# Mutating an antibody against chorismate mutase

A glutamate on one helix of an Acidobacteriota chorismate mutase sits in the middle of this binding site, touched by four residues of the starting antibody. Around it lie more acidic groups, several arginines and some hydrophobic side chains. The structures and binding effects described here all come from prediction rather than measurement.

The target, possibly one domain of the full protein: MRTLDDLRNDIDRVDEVLVRLLNERARVACEIGELKRQLGADVYQPEREKQVLAHVRGIAAEGPLGADAIARLFERIIDEARRLERSVIHGEDKADNGPDGDGRLK

The starting antibody Fv: VH: EVKLVESGGGLGQPGGSLRLSCATSGFFLKYNEMNWARQPPGKALEWLGFIRDKFEGGTTEYSASVKGRFTISRDNSQGILYLQMNTLRAEDSATYYCARSRIIESQYWGQGTSVTVSS VL: DVLMTQTPLSLPVSLGDQASISCRFSQSLLDSSGLDDLEWYLQKSGQSPKLLIYKAYDRASGVPDRFSGSGSGTDFTLKISRVEAEDLGVYYCFQSSHTPYTFGGGTKLEIK

In silico complex, binder last:
């Protein structure tokens, strides 16, 4: 028989995976921000955001969360991705002058 | 398109040094964990170490076989990953590869560069 | 450090056979992040390794569906449902759940 503590440990493990995947997504957002800086493109791209939401609604088919809940969660994820992109575009990189620096110098 | 190209291989002498380069394109090096691995002729692949992305402090870890002798570094603006190989040994003779780590996408491997350390 | 064993070292087959390659670990790969950070690679003679499977189960882009990965924790298997000539070469498993990261010793898939 599974205890409440067993199920809480399961949730903790799932949360660790979720954070790892969200940070992978965040690293891609940093790359997108870097590219947007180089191209002079806008951070906010509402048509692309609509495409992302439509895509994740399609994936959400049979899960207990359903399409609407997944879409609400992804709205928050997209908001955080935009904040990260703005940070990259405005050059708010920290500690890049350590041993492995960012190498921006000529 | 992601691309990794290793260079700087060649002949080395025992006790000497070589520096390998891995030119990267199609992604931004500073946001990605990068690995070095090698394959001696006729033998299995061996992981050597990695350098973490900027958000994890750009720190490095190494296999026991090279720790203290090899150093991984990078030039993020030029997109070049380096492997500094000091105190070379005959057992360091191998083809050397760089690779990018990702959870979702596969690791990407370069074509390799050959190092021969004379006996 | 994680001890790993890849078997068999050599796997002779006829074209059209099913092939199965095993990778086993002294520690669960789930311990560090809850993902099985296990990859399968194919290396053909004179080439760099090419990724077949990542996260133990997921086929890399362009990899045919005759390749499948299974297992979790300490035991992992790569299966090839119908071997084709292009599948011949040396297969490696690779774990990136525990530092130092490690490759298996390789399995040579070859014609009988």
């Amino acid at each position: 028989m599974r205890t409440l503590d067993d199920l809480r440990n399961d949730i903790d493990r799932v949360d660790e995976v979720l954070v790892r995947l969200l940070n992978e997504r965040a690293r891609v957002a940093c790359e997108i921000g870097e590219l947007k800086r180089q191209l002079g493109a806008d951070v906010y791209q509402p048509e692309r955001e609509k495409q992302v939401l439509a895509h994740v609604r399609g994936i959400a088919a049979e899960g207990p969360l359903g399409a609407d809940a997944i879409a609400r969660l992804f709205e928050r994820i997209i908001d955080e991705a935009r904040r990260l992109e703005r940070s990259v575009i405005h050059g708010e990189d920290k500690a890049d002058n350590g041993p492995d620096g960012d190498g921006r110098l000529k | 398109e992601v691309k990794l190209v290793e260079s700087g291989g060649g002949l080395g002498q025992p006790g000497g040094s070589l520096r390998l380069s891995c030119a990267t394109s199609g992604f931004f090096l500073k946001y990605n964990e990068m690995n070095w691995a090698r394959q001696p002729p006729g033998k299995a692949l061996e992981w050597l170490g990695f350098i973490r992305d900027k958000f994890e402090g750009g720190t490095t870890e190494y296999s026991a076989s090279v720790k203290g002798r090899f150093t991984i570094s990078r030039d993020n603006s030029q997109g070049i990953l380096y492997l500094q190989m000091n105190t070379l040994r005959a057992e360091d003779s191998a083809t050397y590869y760089c690779a990018r780590s990702r959870i979702i996408e596969s690791q990407y491997w370069g074509q390799g560069t050959s190092v021969t350390v004379s006996s | 450090d994680v001890l790993m064993t890849q078997t068999p070292l050599s796997l002779p087959v006829s074209l059209g056979d099913q092939a199965s390659i095993s990778c086993r670990f002294s520690q669960s790969l789930l311990d560090s992040s809850g993902l099985d950070d296990l990859e399968w690679y194919l290396q053909k003679s004179g080439q760099s390794p090419k990724l077949l499977i990542y996260k133990a189960y997921d086929r890399a882009s362009g990899v045919p569906d005759r390749f499948s990965g299974s297992g979790s924790g300490t035991d992992f298997t790569l299966k090839i449902s119908r071997v084709e000539a292009e599948d011949l070469g040396v297969y490696y498993c690779f774990q990136s759940s525990h530092t130092p990261y490690t490759f298996g010793g390789g399995t040579k898939l070859e014609i009988k």

H: marks heavy-chain residues and L: light-chain residues, while residues without a prefix belong to the target. Numbering is sequential along each chain. Every variant is made from, and compared with, the current lead, which is the best design so far.

## H:R102I

H:R102, in CDR-H3, lies against E24 and forms salt bridges with both E24 and E31. Does H:R102I compromise recognition of the target?

Yes, predicted recognition is compromised, and the starting design stays in the lead. The variant has no reliable bound pose. Isoleucine cannot pair with either glutamate, which suggests that the starting interface depends on those bridges.

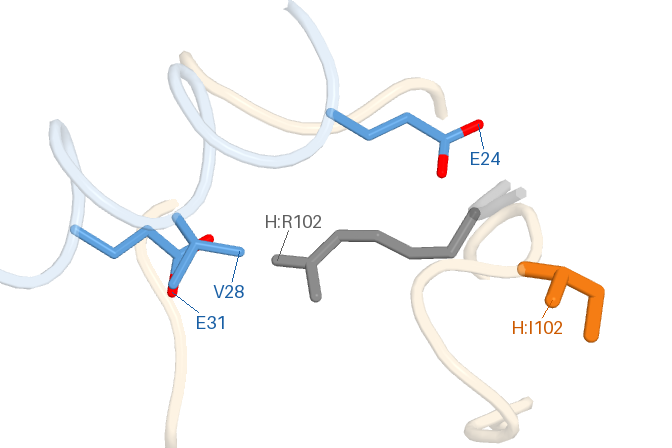
H:R102I beside E24, V28 and E31, with the old side chain gray, the new one orange and target residues blue. The close-ups each come from a single predicted structure, whose polar contacts are dashed; the text goes by what most predictions agree on, which may be fewer bonds.

## H:K54I

In CDR-H2, H:K54 rests against D93 and D96 and pairs with both charges. What verdict would you give H:K54I for binding the target?

Neutral; predicted binding is about flat, and the mutation is not kept. The isoleucine touches A95 instead. That small hydrophobic contact may offset the lost salt bridges, which could be worth little so near the target's probably flexible end.

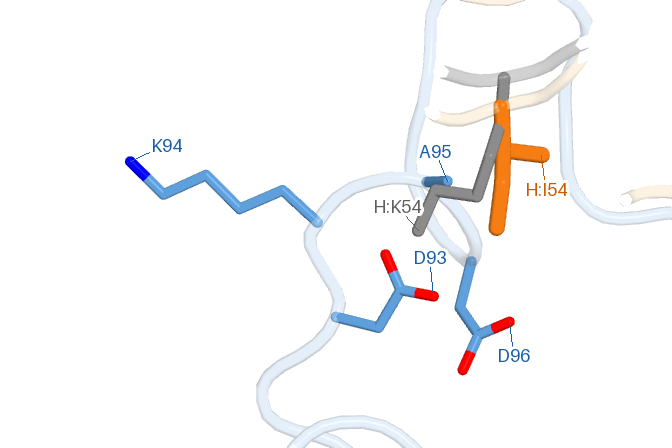
H:K54I with D93, K94, A95 and D96.

## H:D53N

The neighbouring H:D53 leans on R27 and forms a salt bridge with it. True or false: the H:D53N variant binds the target less tightly than the current lead does.

False; computed binding is roughly equal, so the lead stands. Asparagine keeps the contact with R27 without the charge pairing. Elsewhere, H:S77 gains a hydrogen bond to the backbone of N97, and H:K54 stops resting on D93. The negative charge seems dispensable here, though the new bond may mask a cost.

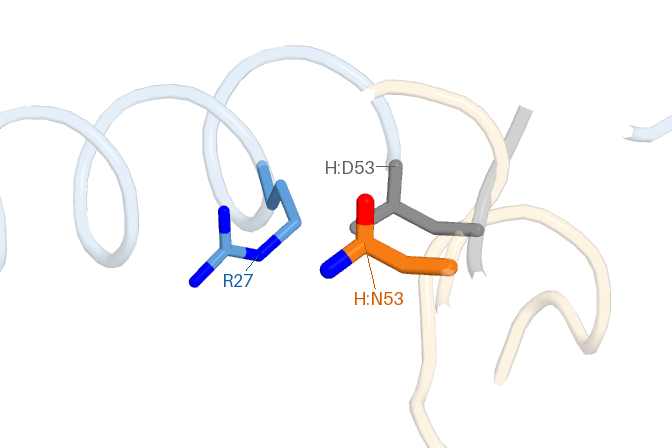
H:D53N next to R27.

## H:R102E

This mutation reverses the charge of the arginine that bridges E24 and E31. Does H:R102E make the binder–target association less stable?

Yes, the modelled association becomes far less stable, and the variant is dropped. No credible pose emerges. The penalty exceeds that of isoleucine, probably because a carboxylate both forfeits the salt bridges and repels the two glutamates.

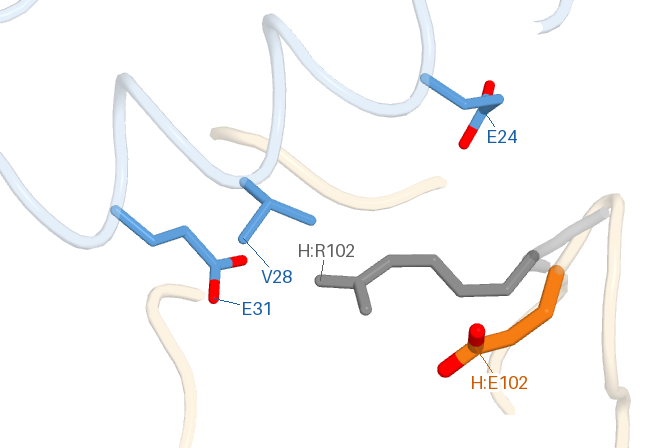
H:R102E with E24, V28 and E31.

## H:N32Y, H:I103F and L:S33A

H:N32, in CDR-H1, hydrogen-bonds to E31. H:I103, in CDR-H3, contacts R20, L21 and E24, and makes a backbone hydrogen bond to E24. L:S33, in CDR-L1, touches and hydrogen-bonds to R20. Say whether these three mutations together raise binding.

They do, according to the prediction, and this variant becomes the current lead. H:Y32 keeps the hydrogen bond to E31 and also presses against it. H:F103 covers the same three residues as the isoleucine, without the backbone bond. L:A33 turns to E16, touching it and bonding to it through the backbone.

Nearby, L:D31 takes over from L:D37 as the salt-bridge partner of R20, and L:S32 gains a hydrogen bond to E16, while H:D53 and H:K54 lose some packing. Larger aromatic surfaces and a resettled CDR-L1 could both help, but no single mutation can be given the credit.

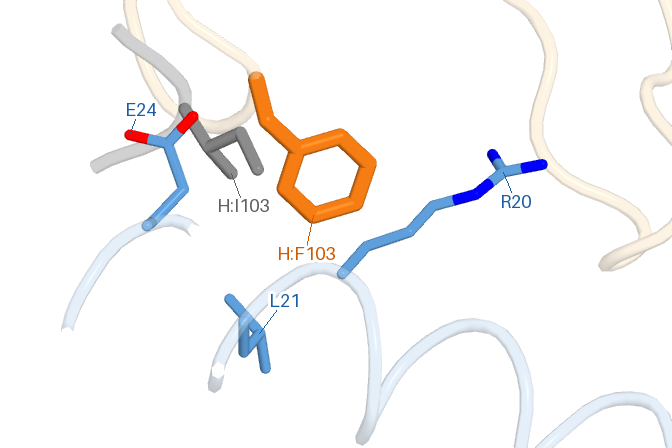
H:I103F with R20, L21 and E24.

## H:F28P

H:F28, in CDR-H1, spreads over E31, E34, L35 and Q38, and its backbone hydrogen-bonds to E31. How would H:F28P change the interaction with the target?

It would be expected to weaken it greatly, and the lead is unchanged. The antibody cannot be placed with confidence. Proline has no backbone NH to donate, restricts the loop's shape and lacks the broad aromatic face, and any of these could matter.

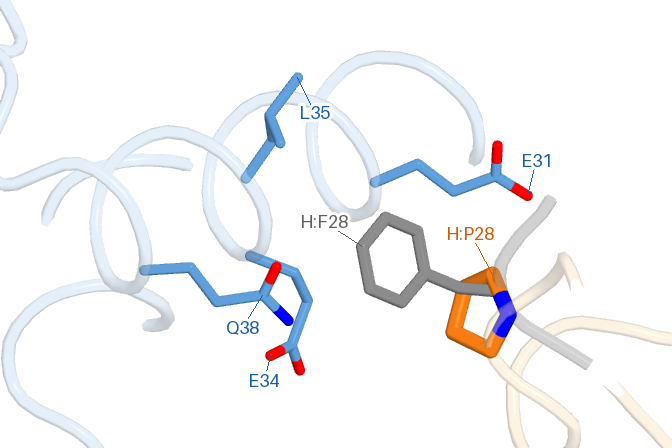
H:F28P with E31, E34, L35 and Q38.

## H:Y31D

In the current lead, H:Y31 of CDR-H1 contacts C30, E31 and E34. It hydrogen-bonds to E34 and makes a backbone hydrogen bond with R27. Does H:Y31D compromise recognition of the target?

Yes, computed recognition is severely compromised, so the tyrosine stays. The variant's pose is too uncertain to interpret. Aspartate probably fails to fill the ring's space while bringing a negative charge close to two glutamates.

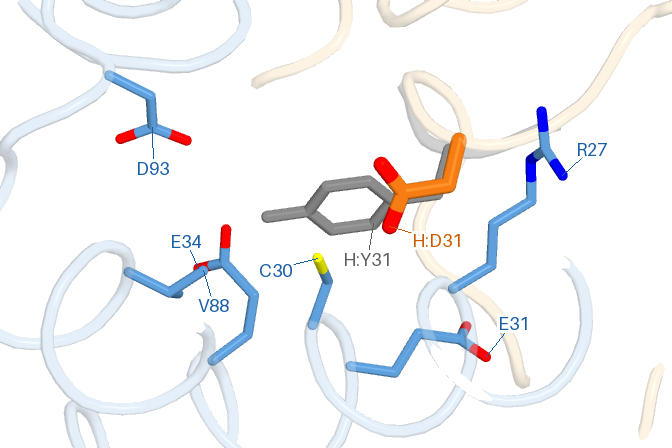
H:Y31D, laid onto the earlier design's pose, with R27, C30, E31, E34, V88 and D93.

## H:K30Y, L:S32Y and L:A33K

H:K30 forms salt bridges with E34, D93 and D96, although it also sits near the positive R37. L:S32 hydrogen-bonds to E16, which L:A33 touches and bonds through the backbone. What verdict would you give this trio for binding the target?

Strongly unfavourable; predicted binding falls a long way, and none of the three is kept. There is no dependable pose to inspect. Losing the lysine's charge or crowding CDR-L1 with two large side chains could be responsible, but this variant cannot separate the effects.

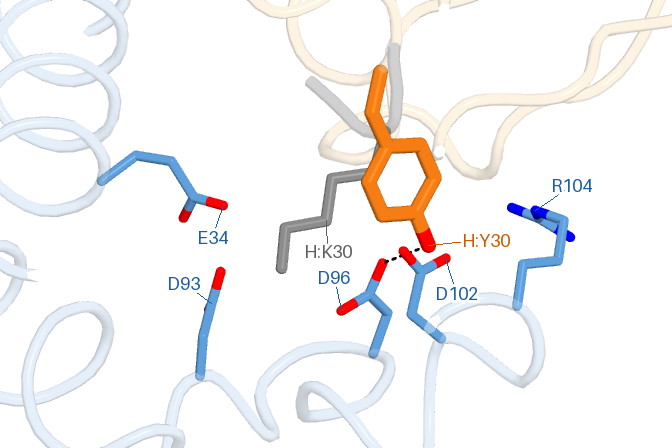
H:K30Y with E34, D93, D96, D102 and R104.

## H:Y31W, H:F103R and L:A33G

H:Y31 lies across C30, E31 and E34, H:F103 covers R20, L21 and E24, and L:A33 meets E16. True or false: the variant mutated at all three binds the target less tightly than the current lead does.

True, it is predicted to bind far less tightly and is set aside. Its position on the target is unresolved. Tryptophan may fit poorly, arginine may be unwelcome near R20, and glycine may loosen CDR-L1; the share of each is unknown.

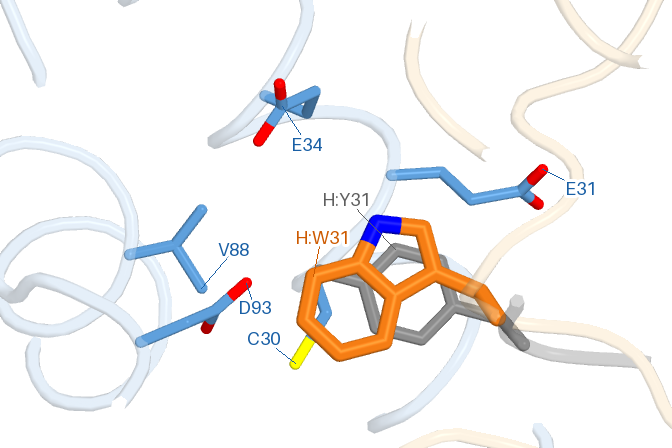
H:Y31W with C30, E31, E34, V88 and D93.

## L:Y57S

L:Y57 belongs to CDR-L2 and has no consistent contact with the target. Does L:Y57S make the binder–target association less stable?

No, the computed association becomes more stable, and this variant takes the lead. The serine makes no lasting contact either, but the pose shifts. H:R74, in the framework, now meets D100 through packing, a salt bridge and a hydrogen bond between the backbones. The effect appears indirect, and the contacts do not show how this distant mutation produces it.

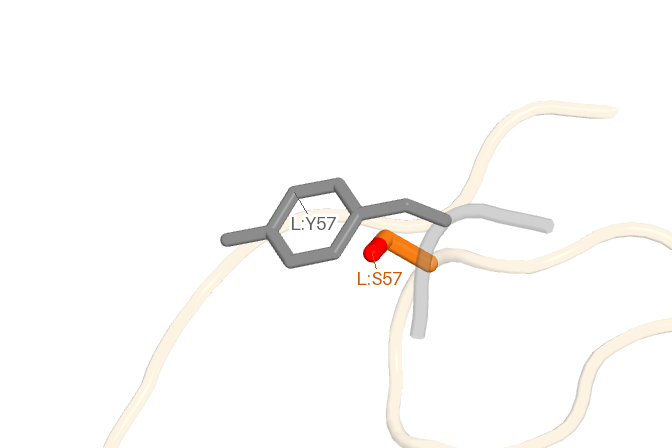
L:Y57S, with no target residue close enough to be drawn.

## L:A33I

In the new lead, the only contact of L:A33 is its packing against E16. Say whether L:A33I raises binding.

It doesn't; it lowers predicted binding, and alanine is retained. The isoleucine lies against V17 and R20 instead of E16. H:F55 gains a contact with R27, but H:R74 loses all its links to D100. The branched side chain may nudge the antibody out of a better overall fit.

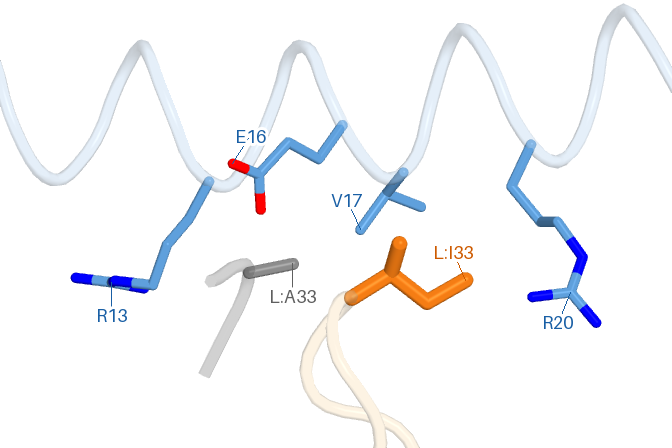
L:A33I with R13, E16, V17 and R20.

## H:Y32G

H:Y32 rests against E31 and hydrogen-bonds to it. How would H:Y32G change the interaction with the target?

It would weaken it in the model, so the lead keeps its tyrosine. Glycine holds no stable contact, the pose moves, and the backbone bond between H:R74 and D100 disappears. This suggests that the tyrosine helps secure E31, although glycine's flexibility may add to the loss.

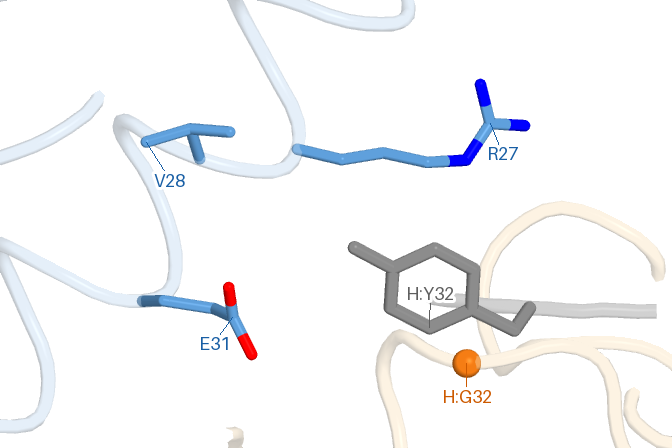
H:Y32G with R27, V28 and E31.

## H:F28D

H:F28 now covers E31, E34 and L35, and still has its backbone hydrogen bond to E31. Does H:F28D compromise recognition of the target?

Yes, predicted recognition suffers badly, and the variant is discarded. No convincing pose is found. Unlike proline, aspartate keeps the backbone NH, but it sets a negative charge beside two glutamates. Both substitutions remove the ring, which points to aromatic packing as a likely need here.

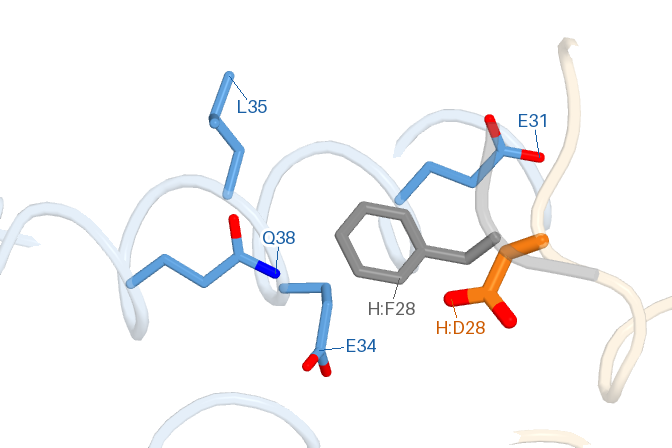
H:F28D with E31, E34, L35 and Q38.

## H:R102I in the current lead

The mutation first made in the starting design is now applied where H:R102 forms a salt bridge with E24 alone. What verdict would you give H:R102I for binding the target in this setting?

Favourable; predicted binding goes up, making this variant the current lead. The isoleucine has no regular target contact, the pose shifts, and H:R74 loses its backbone bond to D100, so the contacts do not explain the gain. The arginine may have become expendable once it no longer bridged to E31, which H:Y32 now holds. The same mutation can have opposite effects in different backgrounds.

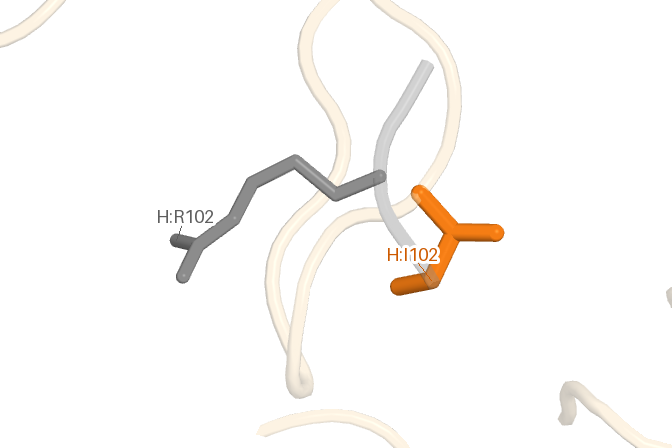
H:R102I, with the old binder laid onto the new pose and no target residue close enough to be drawn.

## H:Y31W

H:Y31 packs against R27, C30, E31 and E34, with a hydrogen bond to E34 and a backbone bond with R27. True or false: the variant with H:Y31W alone binds the target less tightly than the current lead does.

True, computed binding is much weaker, and the tyrosine remains. Tryptophan keeps the backbone bond and the contacts with C30 and E31, and it reaches A95. However, it gives up the packing on R27 and both interactions with E34. Since aspartate also fares poorly, the site seems to suit tyrosine's particular combination of ring size and hydroxyl.

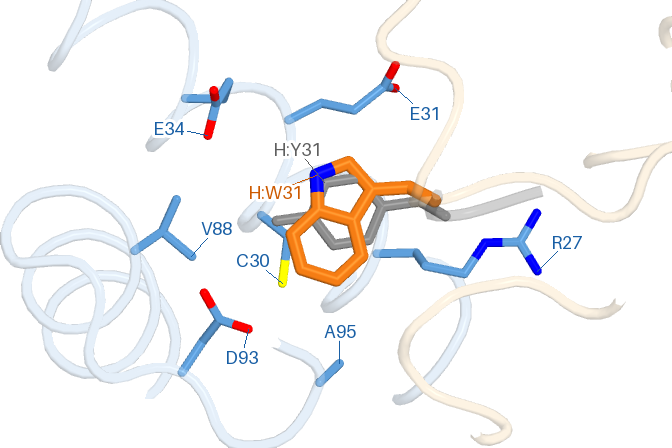
H:Y31W with R27, C30, E31, E34, V88, D93 and A95.

## H:K54I in the current lead

H:K54, which paired with two aspartates in the starting design, now forms a salt bridge with D96 only. Does H:K54I make the binder–target association less stable here?

Yes, the predicted association becomes less stable, and the lysine is kept. Isoleucine finds no steady partner. The pose shifts, and L:A33 trades its packing on E16 for a backbone hydrogen bond. The earlier contact with A95 is absent, so there may be nothing this time to offset the lost salt bridge.

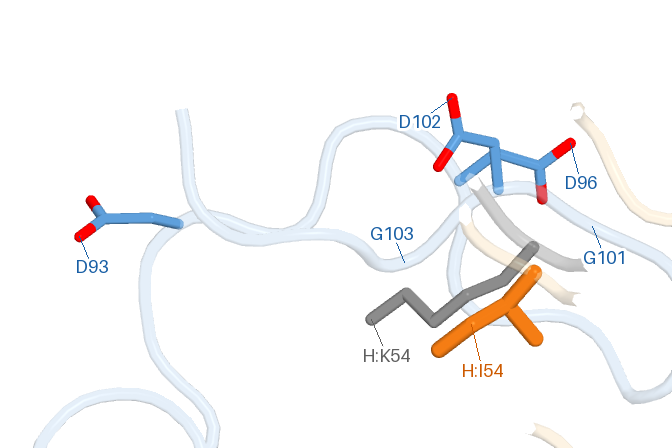
H:K54I with D93, D96, G101, D102 and G103.

## The best design

The best design overall carries H:N32Y, H:R102I, H:I103F, L:S33A and L:Y57S. It is predicted to bind far better than the starting antibody, with moderate confidence in the modelled interface.

Its sequence: VH: EVKLVESGGGLGQPGGSLRLSCATSGFFLKYYEMNWARQPPGKALEWLGFIRDKFEGGTTEYSASVKGRFTISRDNSQGILYLQMNTLRAEDSATYYCARSIFIESQYWGQGTSVTVSS VL: DVLMTQTPLSLPVSLGDQASISCRFSQSLLDSAGLDDLEWYLQKSGQSPKLLIYKASDRASGVPDRFSGSGSGTDFTLKISRVEAEDLGVYYCFQSSHTPYTFGGGTKLEIK

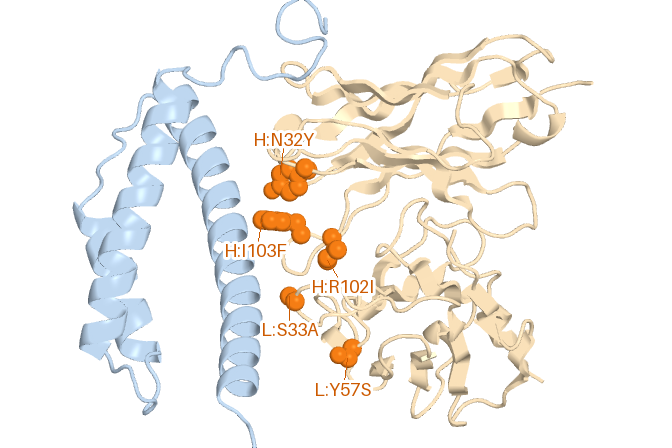
The final complex, with the target pale blue, the binder pale orange and side chains that differ from the start as orange spheres.

## What this target wants from a binder

The predictions favor aromatic CDR-H1 side chains along the helix that carries E31. H:F28 covers E31, E34, L35 and Q38, H:Y31 spans R27 to E34 and hydrogen-bonds to E34, and H:Y32 holds E31. In CDR-H3, H:F103 ends up against E24, R27 and V28, though its contribution is never isolated.

Complementary charges surround this core: H:K30 with E34, H:K54 with D96, H:D53 with R27 and L:D31 with R20. The lysine at H:54 is favored in the final design, whereas neutral asparagine is tolerated at H:53 in the starting one. CDR-L1 appears to suit small residues, with L:S32 bonding to E16 and R20, and L:A33 meeting R13 and E16.

The predictions disfavor acidic side chains at H:28, H:31 and H:102, all near target glutamates. They also count against proline at H:28, tryptophan at H:31, glycine at H:32 and isoleucine at L:33. Serine at L:57 is favored without directly holding the target, as is isoleucine at H:102, but the latter only in the later background, so such choices need rechecking whenever the pose changes.